Engineer: How does an antibody grip a site where positive and negative side chains lie close together among aromatic rings, so that a charge attracting one neighbor may repel another? That is the problem on this putative pterin-4-alpha-carbinolamine dehydratase from Halorhodospira halophila.

The target sequence is: MSLTDKTCVPCQGGVAPMDRQQAEQMLVQVPEWSLDTDARMIYRRFKFRNFIDALSFVNRVTEVAEAEDHHPDILLGYGYAEVRIQTHKIEGLHENDFILAAKVDALGA

The starting Fv is: VH: QVQLQESGAGLVKPSETLSLTCGVAGGSISGYDWSWIRQPPGKGLEWIGEIDYNGLTYYNPSLKSRVTISVDTSKSQFSLKLSSVTAADTAVYYCARSNGEDRGDDGFAYWGQGTLVTVSS VL: DIQMTQSPSILSASVGDRVTITCRASQSVSDFLAWYQQKPGKAPTLVIYDATTLQSGVPSRFSGTESGTEFTLTISSLQPDDFATYYCQQDYRAPSTFGQGTKLEIK

Folding the sequences together gives this model.
């Protein structure tokens, strides 16, 4: 029902990515995430007091990504981690991307 | 010291696009996050959005379908476009930079002087 | 969105008074909280960042505190230059949000 109750599934080849309208509907469930200009990626910046706390968060995201077998790109900097999620195989967005985003949000809750 | 200056048309007609540019002098535009903030006359401050040093944008959800922020590093400028304006968009518009190189952080230490944009037929 | 609620909306005080302005966040903002001073016709100026750190060049009579989601700006002995409008701002989660402001005016 909620995204955090779901698990990521293998994305079949040839599946069309979400269009902008579909992606915007999904964003309602993860409203702190942003959509890139081409509607191919979602991203969120998380802030921390220092580099070590940001790294600790990245390690927790890694555990979620491994459990879901769906992986983000992560930019780690001093005091922040920017998590970027897309489905490379279809060059766009899939429900898995939003499932992962919701589970990452639950780490900061 | 870094200095910020807003420029653009001060009068915009309803339904048209508000377009502003912030010039950045006395410092690098690269490596920082750049924000737009507005203030309706006699009212409080509203964050419009920002563009981070990687070129990713973050917008206020109340405005996001109408807002575009971009950077032109070759001109040391960043820009705001706000489409489909109404009288509610009348405000002083400020550009700002976050304080400090390490992100996550410090509030806006550097502001432009602000430019009033009036939306009127 | 994280709501920032300031109190009071208007504060009347005399030179020499100790004044406190309060800002409450609707949820945790960690210490990503700033205070700004704004005088009429001018851009805001940063007073406090990271909840308690005084910005360079700001007089030491200004101080900030944090306790959970409640933040304060205190001026220990009010000077004529301190009559202005004050805003708090969280920048922990997008969208960044400001309090509605506190106008500090001469009694």
């Amino acid at each position: 029902m909620s995204l955090t109750d779901k698990t990521c599934v293998p994305c079949q080849g040839g599946v069309a990515p979400m269009d902008r309208q579909q992606a915007e509907q999904m964003l309602v469930q993860v409203p702190e995430w942003s959509l890139d200009t081409d509607a191919r990626m979602i991203y969120r910046r998380f802030k921390f007091r220092n580099f070590i706390d940001a790294l600790s968060f990245v390690n927790r995201v890694t555990e979620v990504a491994e459990a879901e077998d769906h992986h983000p790109d992560i930019l780690l900097g001093y005091g922040y981690a920017e998590v970027r999620i897309q489905t490379h195989k279809i060059e766009g967005l899939h429900e898995n991307d939003f499932i992962l985003a919701a589970k990452v949000d639950a780490l900061g809750a | 010291q870094v200095q910020l200056q807003e420029s653009g048309a001060g009068l915009v007609k309803p339904s048209e696009t508000l377009s502003l540019t912030c010039g950045v002098a006395g410092g690098s535009i690269s490596g920082y996050d750049w924000s737009w903030i507005r203030q309706p006359p006699g009212k409080g401050l509203e964050w419009i959005g920002e563009i981070d040093y990687n070129g990713l944008t973050y917008y206020n959800p109340s405005l996001k379908s109408r807002v575009t922020i971009s950077v032109d590093t070759s001109k040391s400028q960043f820009s705001l476009k706000l489409s489909s304006v109404t009288a509610a968009d009348t405000a002083v518009y400020y550009c700002a930079r976050s304080n400090g190189e390490d992100r996550g952080d410090d509030g806006f230490a550097y502001w432009g002087q602000g430019t009033l944009v009036t939306v009127s037929s | 969105d994280i709501q920032m609620t300031q109190s009071p909306s208007i504060l009347s005080a005399s030179v020499g008074d100790r004044v406190t302005i309060t800002c409450r966040a609707s949820q945790s903002v960690s210490d990503f909280l700033a205070w700004y001073q704004q005088k009429p016709g001018k851009a805001p100026t940063l007073v406090i960042y990271d909840a308690t750190t005084l910005q360079s060049g700001v007089p030491s009579r200004f101080s900030g505190t944090e306790s959970g989601t409640e933040f304060t700006l205190t001026i220990s002995s009010l000077q004529p230059d301190d009559f202005a409008t004050y805003y708090c701002q969280q920048d922990y989660r997008a969208p960044s949000t400001f309090g509605q402001g506190t106008k500090l005016e001469i009694k």

Analyst: The site consists mostly of strands and loops. VH faces target Tyr43, Arg45, Tyr78, Tyr80, Glu82 and Arg84, while VL meets target Glu32, Lys47, Phe48 and Arg49. Numbering runs sequentially along each chain. Every structure and binding effect we discuss is inferred by computation, not observed in an experiment.

Engineer: Call the best design so far the template. What does VH T57I, in CDR-H2, do to the starting Fv?

Analyst: Predicted affinity is higher, and this mutant becomes the template. VH Ile57 keeps threonine's backbone hydrogen bond to target Tyr43, so its own contact doesn't explain the gain. Nearby, VH Asn54 gains packing against target Leu75 and a hydrogen bond to Glu82, and VH Tyr58 trades packing on target Arg45 for a hydrogen bond to its backbone. The loop may be settling differently.

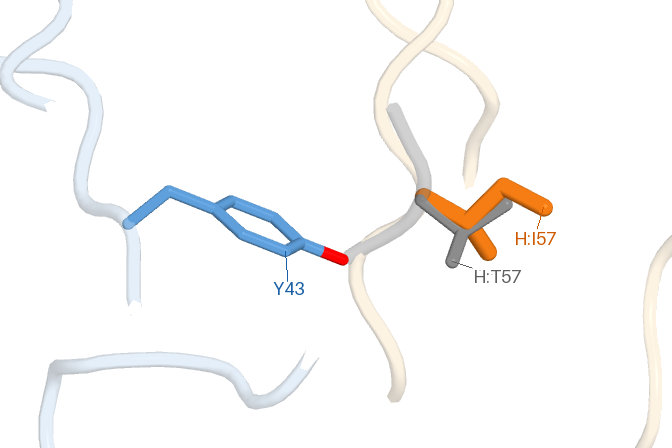
VH T57I beside target Tyr43, with the old side chain gray, the new one orange and target residues blue. In every panel, a dashed line is a polar contact in that particular model; the discussion ignores those that don't recur across predictions.

Engineer: What about VH D52T, in the same loop?

Analyst: The modelled interface improves slightly, and the edit is carried forward. Both side chains rest against target Arg45, but aspartate also puts a negative charge near target Glu82. Neutral threonine probably relieves that repulsion. Elsewhere, VH Asp105 loses its salt bridge to target Lys47.

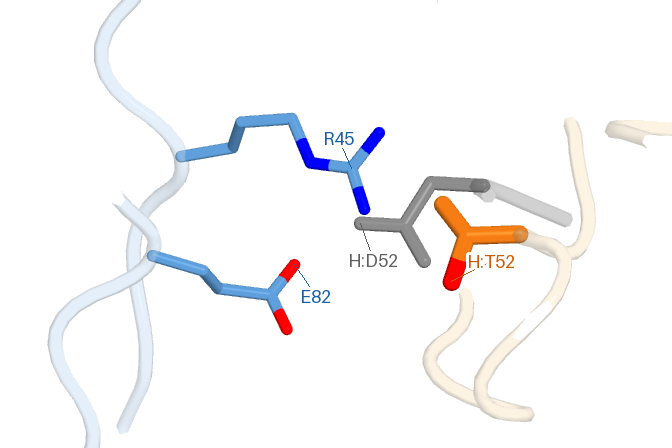
VH D52T with target Arg45 and Glu82.

Engineer: How does VH R103G fare in CDR-H3?

Analyst: It is computed to be strongly unfavorable, so the template stands. VH Arg103 lies against target Tyr78, and their backbones share a hydrogen bond. Glycine loses both contacts and only grazes target Arg45 and Lys47. The salt bridge from VL framework Glu66 to target Arg49 also disappears. Removing the side chain and freeing the backbone may let the loop slip.

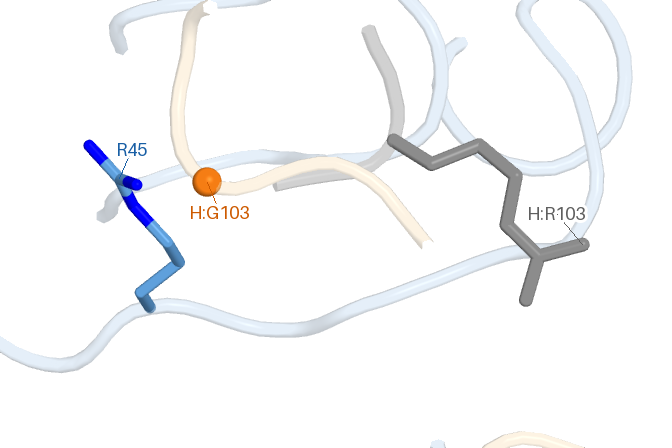
VH R103G near target Arg45, with the old binder superimposed on the new pose.

Engineer: Back in CDR-H2, what happens with VH T52E?

Analyst: Predicted affinity is lower, and threonine stays. Glutamate keeps the packing on target Arg45 and adds a salt bridge to it, but brings negative charge back beside target Glu82. Both acidic residues trail threonine here, which suggests that the repulsion, or the cost of shedding water from a carboxylate, outweighs the attraction.

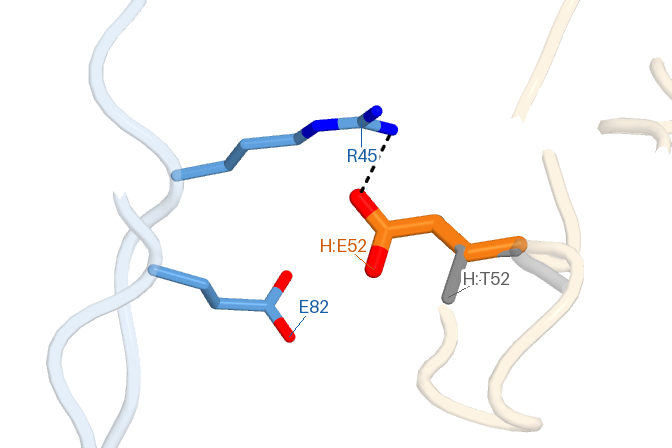
VH T52E with target Arg45 and Glu82.

Engineer: And VH R103S?

Analyst: The modelled interface deteriorates, so the edit is dropped. Serine only brushes target Tyr78, without arginine's packing or backbone hydrogen bond. VL Glu66 again loses target Arg49, and VL Tyr92 comes off target Lys47. Glycine's unusual flexibility therefore seems unlikely to be the whole problem at this position.

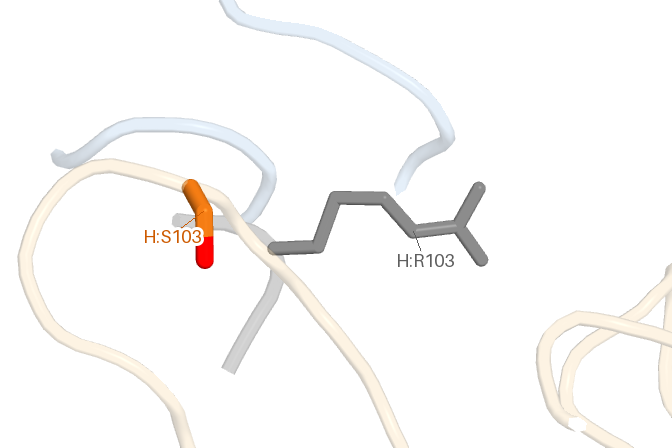
VH R103S, with the old binder superimposed on the new pose.

Engineer: What does VH N54R do in CDR-H2?

Analyst: Predicted affinity is about the same, and the template keeps asparagine. Arginine gives up the hydrogen bond to target Glu82, packs against Leu75 and places its positive charge near target Arg84. VH Glu50 also gains a salt bridge to target Arg45. The gains and costs plausibly cancel.

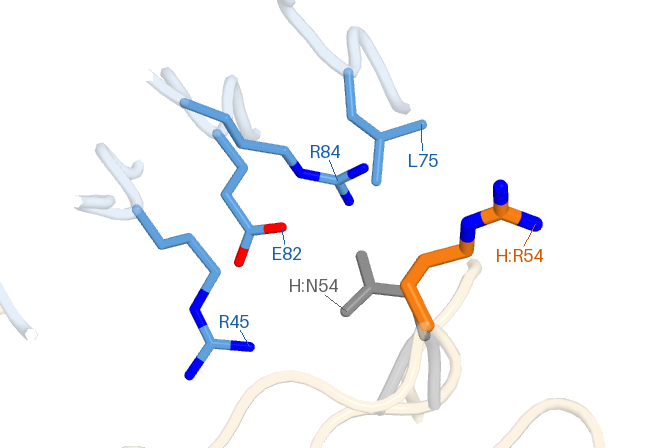
VH N54R among target Arg45, Leu75, Glu82 and Arg84.

Engineer: Turning to CDR-L3, what about VL R93T?

Analyst: It is computed to be roughly neutral and isn't retained. VL Arg93 forms a salt bridge with target Glu32 but also sits near the positive target Arg44. Threonine scarcely reaches either, so an attraction and a repulsion go together, which may explain the balance. VL Asp31 also loses its contacts with target Arg49.

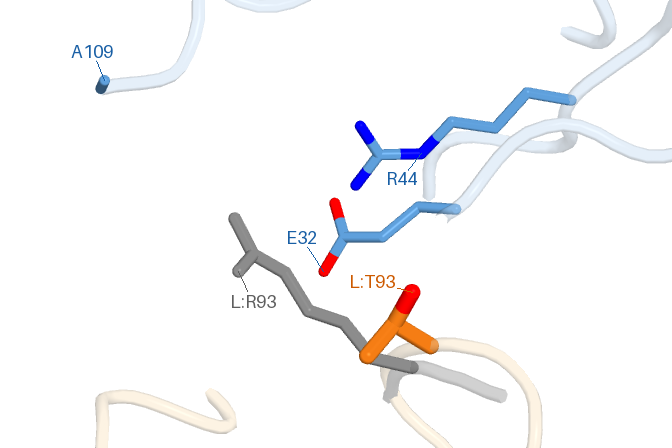
VL R93T with target Glu32, Arg44 and Ala109.

Engineer: And next door, VL A94N?

Analyst: Predicted affinity is slightly higher, making this mutant the template. Alanine has no consistent contact with the target, and asparagine only skims target Glu32. A polar amide is reasonable beside a carboxylate, but so faint a contact doesn't explain the gain.

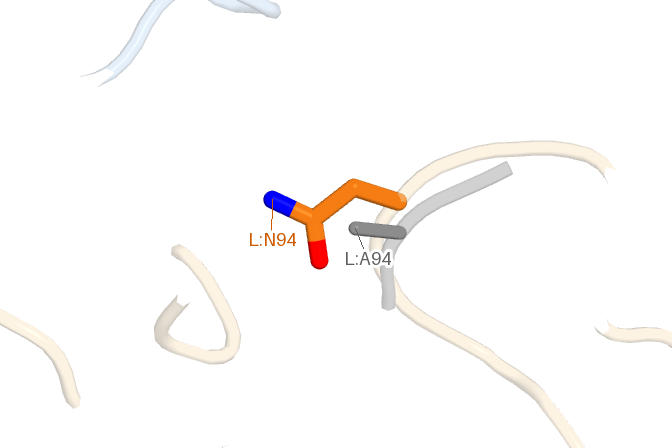
Close-up of VL A94N.

Engineer: What comes of VL F32Q in CDR-L1?

Analyst: The modelled interface is about as good as before, and phenylalanine stays. Its ring lies against target Lys47 and Phe48, whereas glutamine keeps only Lys47. Elsewhere, VH Asp102 replaces VH Arg103 in packing against target Tyr78, and VH Glu50 and Tyr58 gain contacts with target Arg45, perhaps compensating.

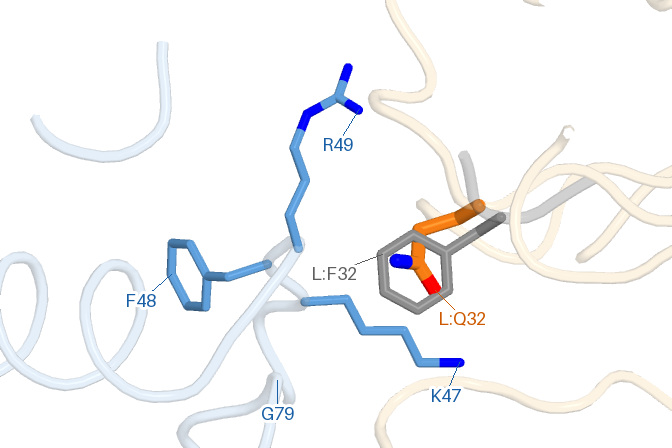
VL F32Q with target Lys47, Phe48, Arg49 and Gly79.

Engineer: What if VH I57T restores the original threonine?

Analyst: Predicted affinity hardly moves, so isoleucine remains. The backbone hydrogen bond to target Tyr43 survives with either side chain. This qualifies the earlier result: isoleucine's advantage doesn't reappear in the present template, so it may depend on the surrounding sequence and shouldn't be read as a requirement.

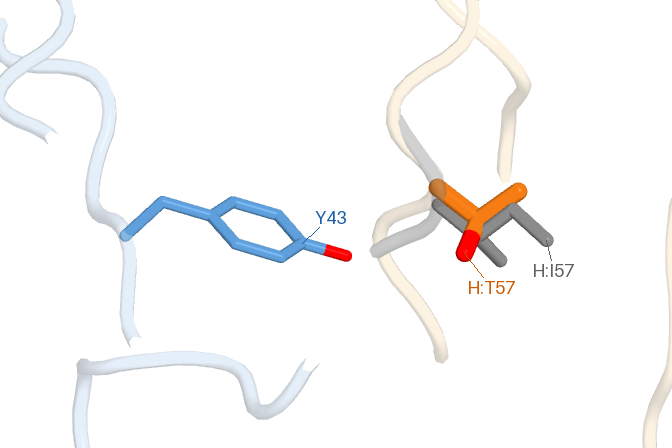
VH I57T beside target Tyr43.

Engineer: How does an aromatic residue do in CDR-H3, with VH R103W?

Analyst: It is computed to be unfavorable, and arginine stays. In this template VH Arg103 has its target Tyr78 contacts plus a hydrogen bond to the backbone of target Arg49. Tryptophan instead lies against target Arg45, Lys47 and Tyr80, while VL Asp31 and Glu66 both lose their salt bridges to target Arg49. Bulk alone apparently can't replace the arrangement that arginine supports.

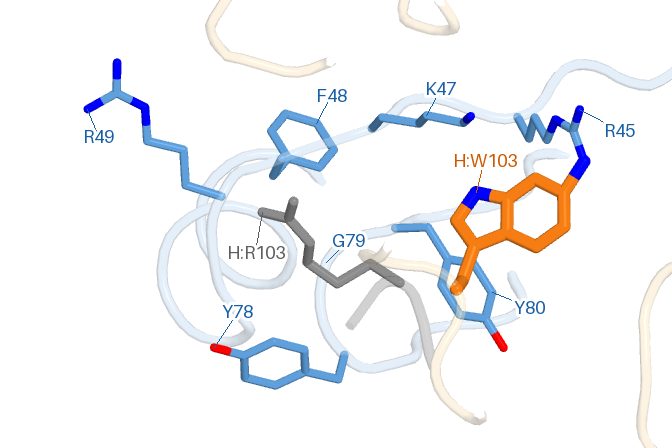
VH R103W among target Arg45, Lys47, Arg49, Tyr78 and Tyr80.

Engineer: What about VH L56F in CDR-H2?

Analyst: Predicted affinity is probably lower, and the template keeps leucine. Both side chains pack against target Tyr43, Glu82 and Arg84, and phenylalanine also reaches Met41. However, VH Asn54 loses its hydrogen bond to target Glu82. The larger, rigid ring may disturb the local fit, though the outcome itself is uncertain.

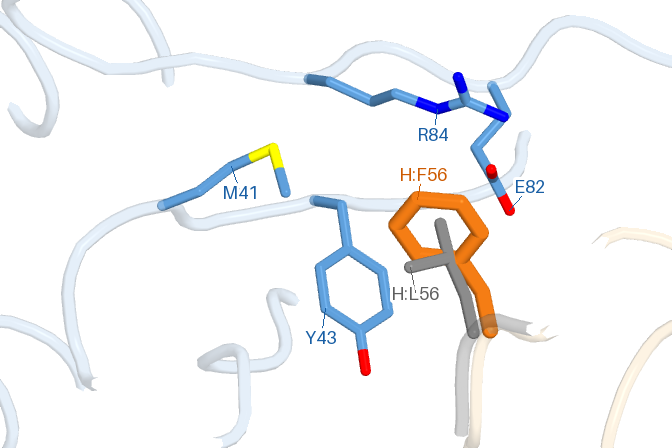
VH L56F with target Met41, Tyr43, Glu82 and Arg84.

Engineer: VL D31E lengthens an acidic side chain in CDR-L1. What follows?

Analyst: There is little change in predicted affinity, and the edit is left out. Glutamate still rests against target Arg49 but lacks aspartate's salt bridge, and VL Glu66 loses its bridge too. A new hydrogen bond from VL Ser30 to that arginine may partly compensate. Keeping a charge doesn't guarantee keeping its pairing.

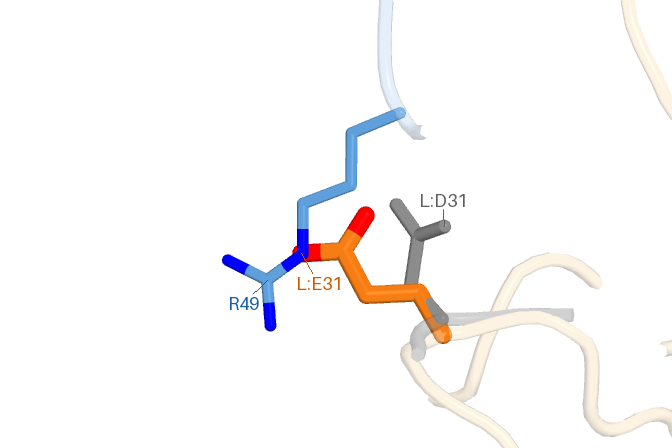
VL D31E beside target Arg49.

Engineer: And removing a hydroxyl from CDR-H2 with VH Y53F?

Analyst: The edit is computed to be about neutral, so tyrosine stays. Phenylalanine loses the hydrogen bond to target Tyr80, but keeps the packing there and adds contact with target Leu75. Other contacts shift too, yet the hydroxyl appears dispensable while the ring remains.

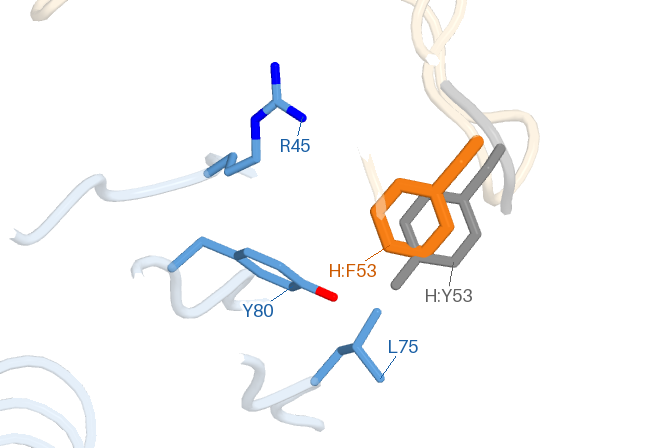
VH Y53F with target Arg45, Leu75 and Tyr80.

Engineer: What does VL S30Y do in CDR-L1?

Analyst: The modelled interface deteriorates slightly, and serine is retained. Serine makes only glancing contact with target Arg49. Tyrosine packs against it, but VL Asp31 stops doing so. The ring may simply displace a neighbor better suited to that positive side chain.

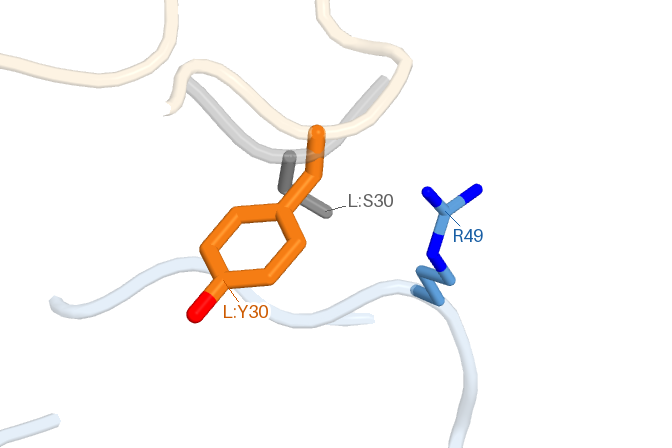
VL S30Y beside target Arg49.

Engineer: How about VH G100Y in CDR-H3?

Analyst: Predicted affinity is essentially unchanged, and the template stands. Glycine lightly touches target Arg45 and Tyr80, while tyrosine finds no steady partner. VH Tyr58 and Arg103 pick up contacts, but the added ring seems to contribute nothing directly.

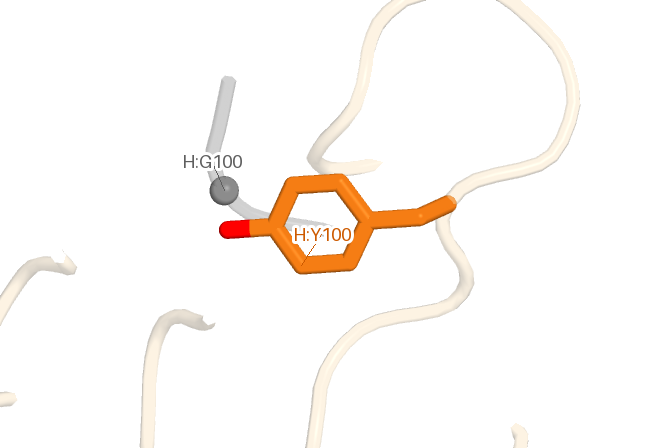
VH G100Y, with the old binder superimposed on the new pose.

Engineer: Which design is best overall?

Analyst: The one carrying VH D52T + T57I and VL A94N. Its predicted affinity is much higher than the starting Fv's, and its interface is modelled with confidence.

Its sequence is: VH: QVQLQESGAGLVKPSETLSLTCGVAGGSISGYDWSWIRQPPGKGLEWIGEITYNGLIYYNPSLKSRVTISVDTSKSQFSLKLSSVTAADTAVYYCARSNGEDRGDDGFAYWGQGTLVTVSS VL: DIQMTQSPSILSASVGDRVTITCRASQSVSDFLAWYQQKPGKAPTLVIYDATTLQSGVPSRFSGTESGTEFTLTISSLQPDDFATYYCQQDYRNPSTFGQGTKLEIK

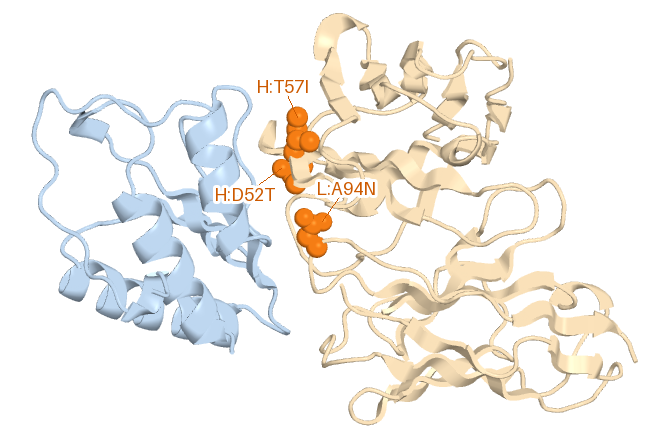
The whole final complex, with the target pale blue, the binder pale orange and side chains that differ from the start as orange spheres.

Engineer: So what does this target want from a binder?

Analyst: The predictions most clearly favor arginine at VH 103, against target Tyr78 and the backbone of Arg49, over glycine, serine or tryptophan. At VH 52 they favor small, neutral threonine over either acidic residue, probably because target Glu82 lies so near Arg45. They tentatively prefer leucine to phenylalanine at VH 56, and accept tyrosine or phenylalanine at VH 53 against target Tyr80.

The modelled interface also rests on VH Tyr58, which meets target Tyr43, Arg45 and Glu82, and on VL Asp91 and Tyr92 at target Lys47, though no mutant tests those positions. VL Asp31 and Glu66 pair with target Arg49, but those bridges can be lost at little predicted cost. Asparagine is slightly favored at VL 94, and isoleucine's advantage at VH 57 is inconsistent.

The predictions argue against an acidic residue at VH 52, against replacing VH Arg103, and more weakly against added rings at VH 56 or VL 30, where a new contact comes with the loss of a neighbor's.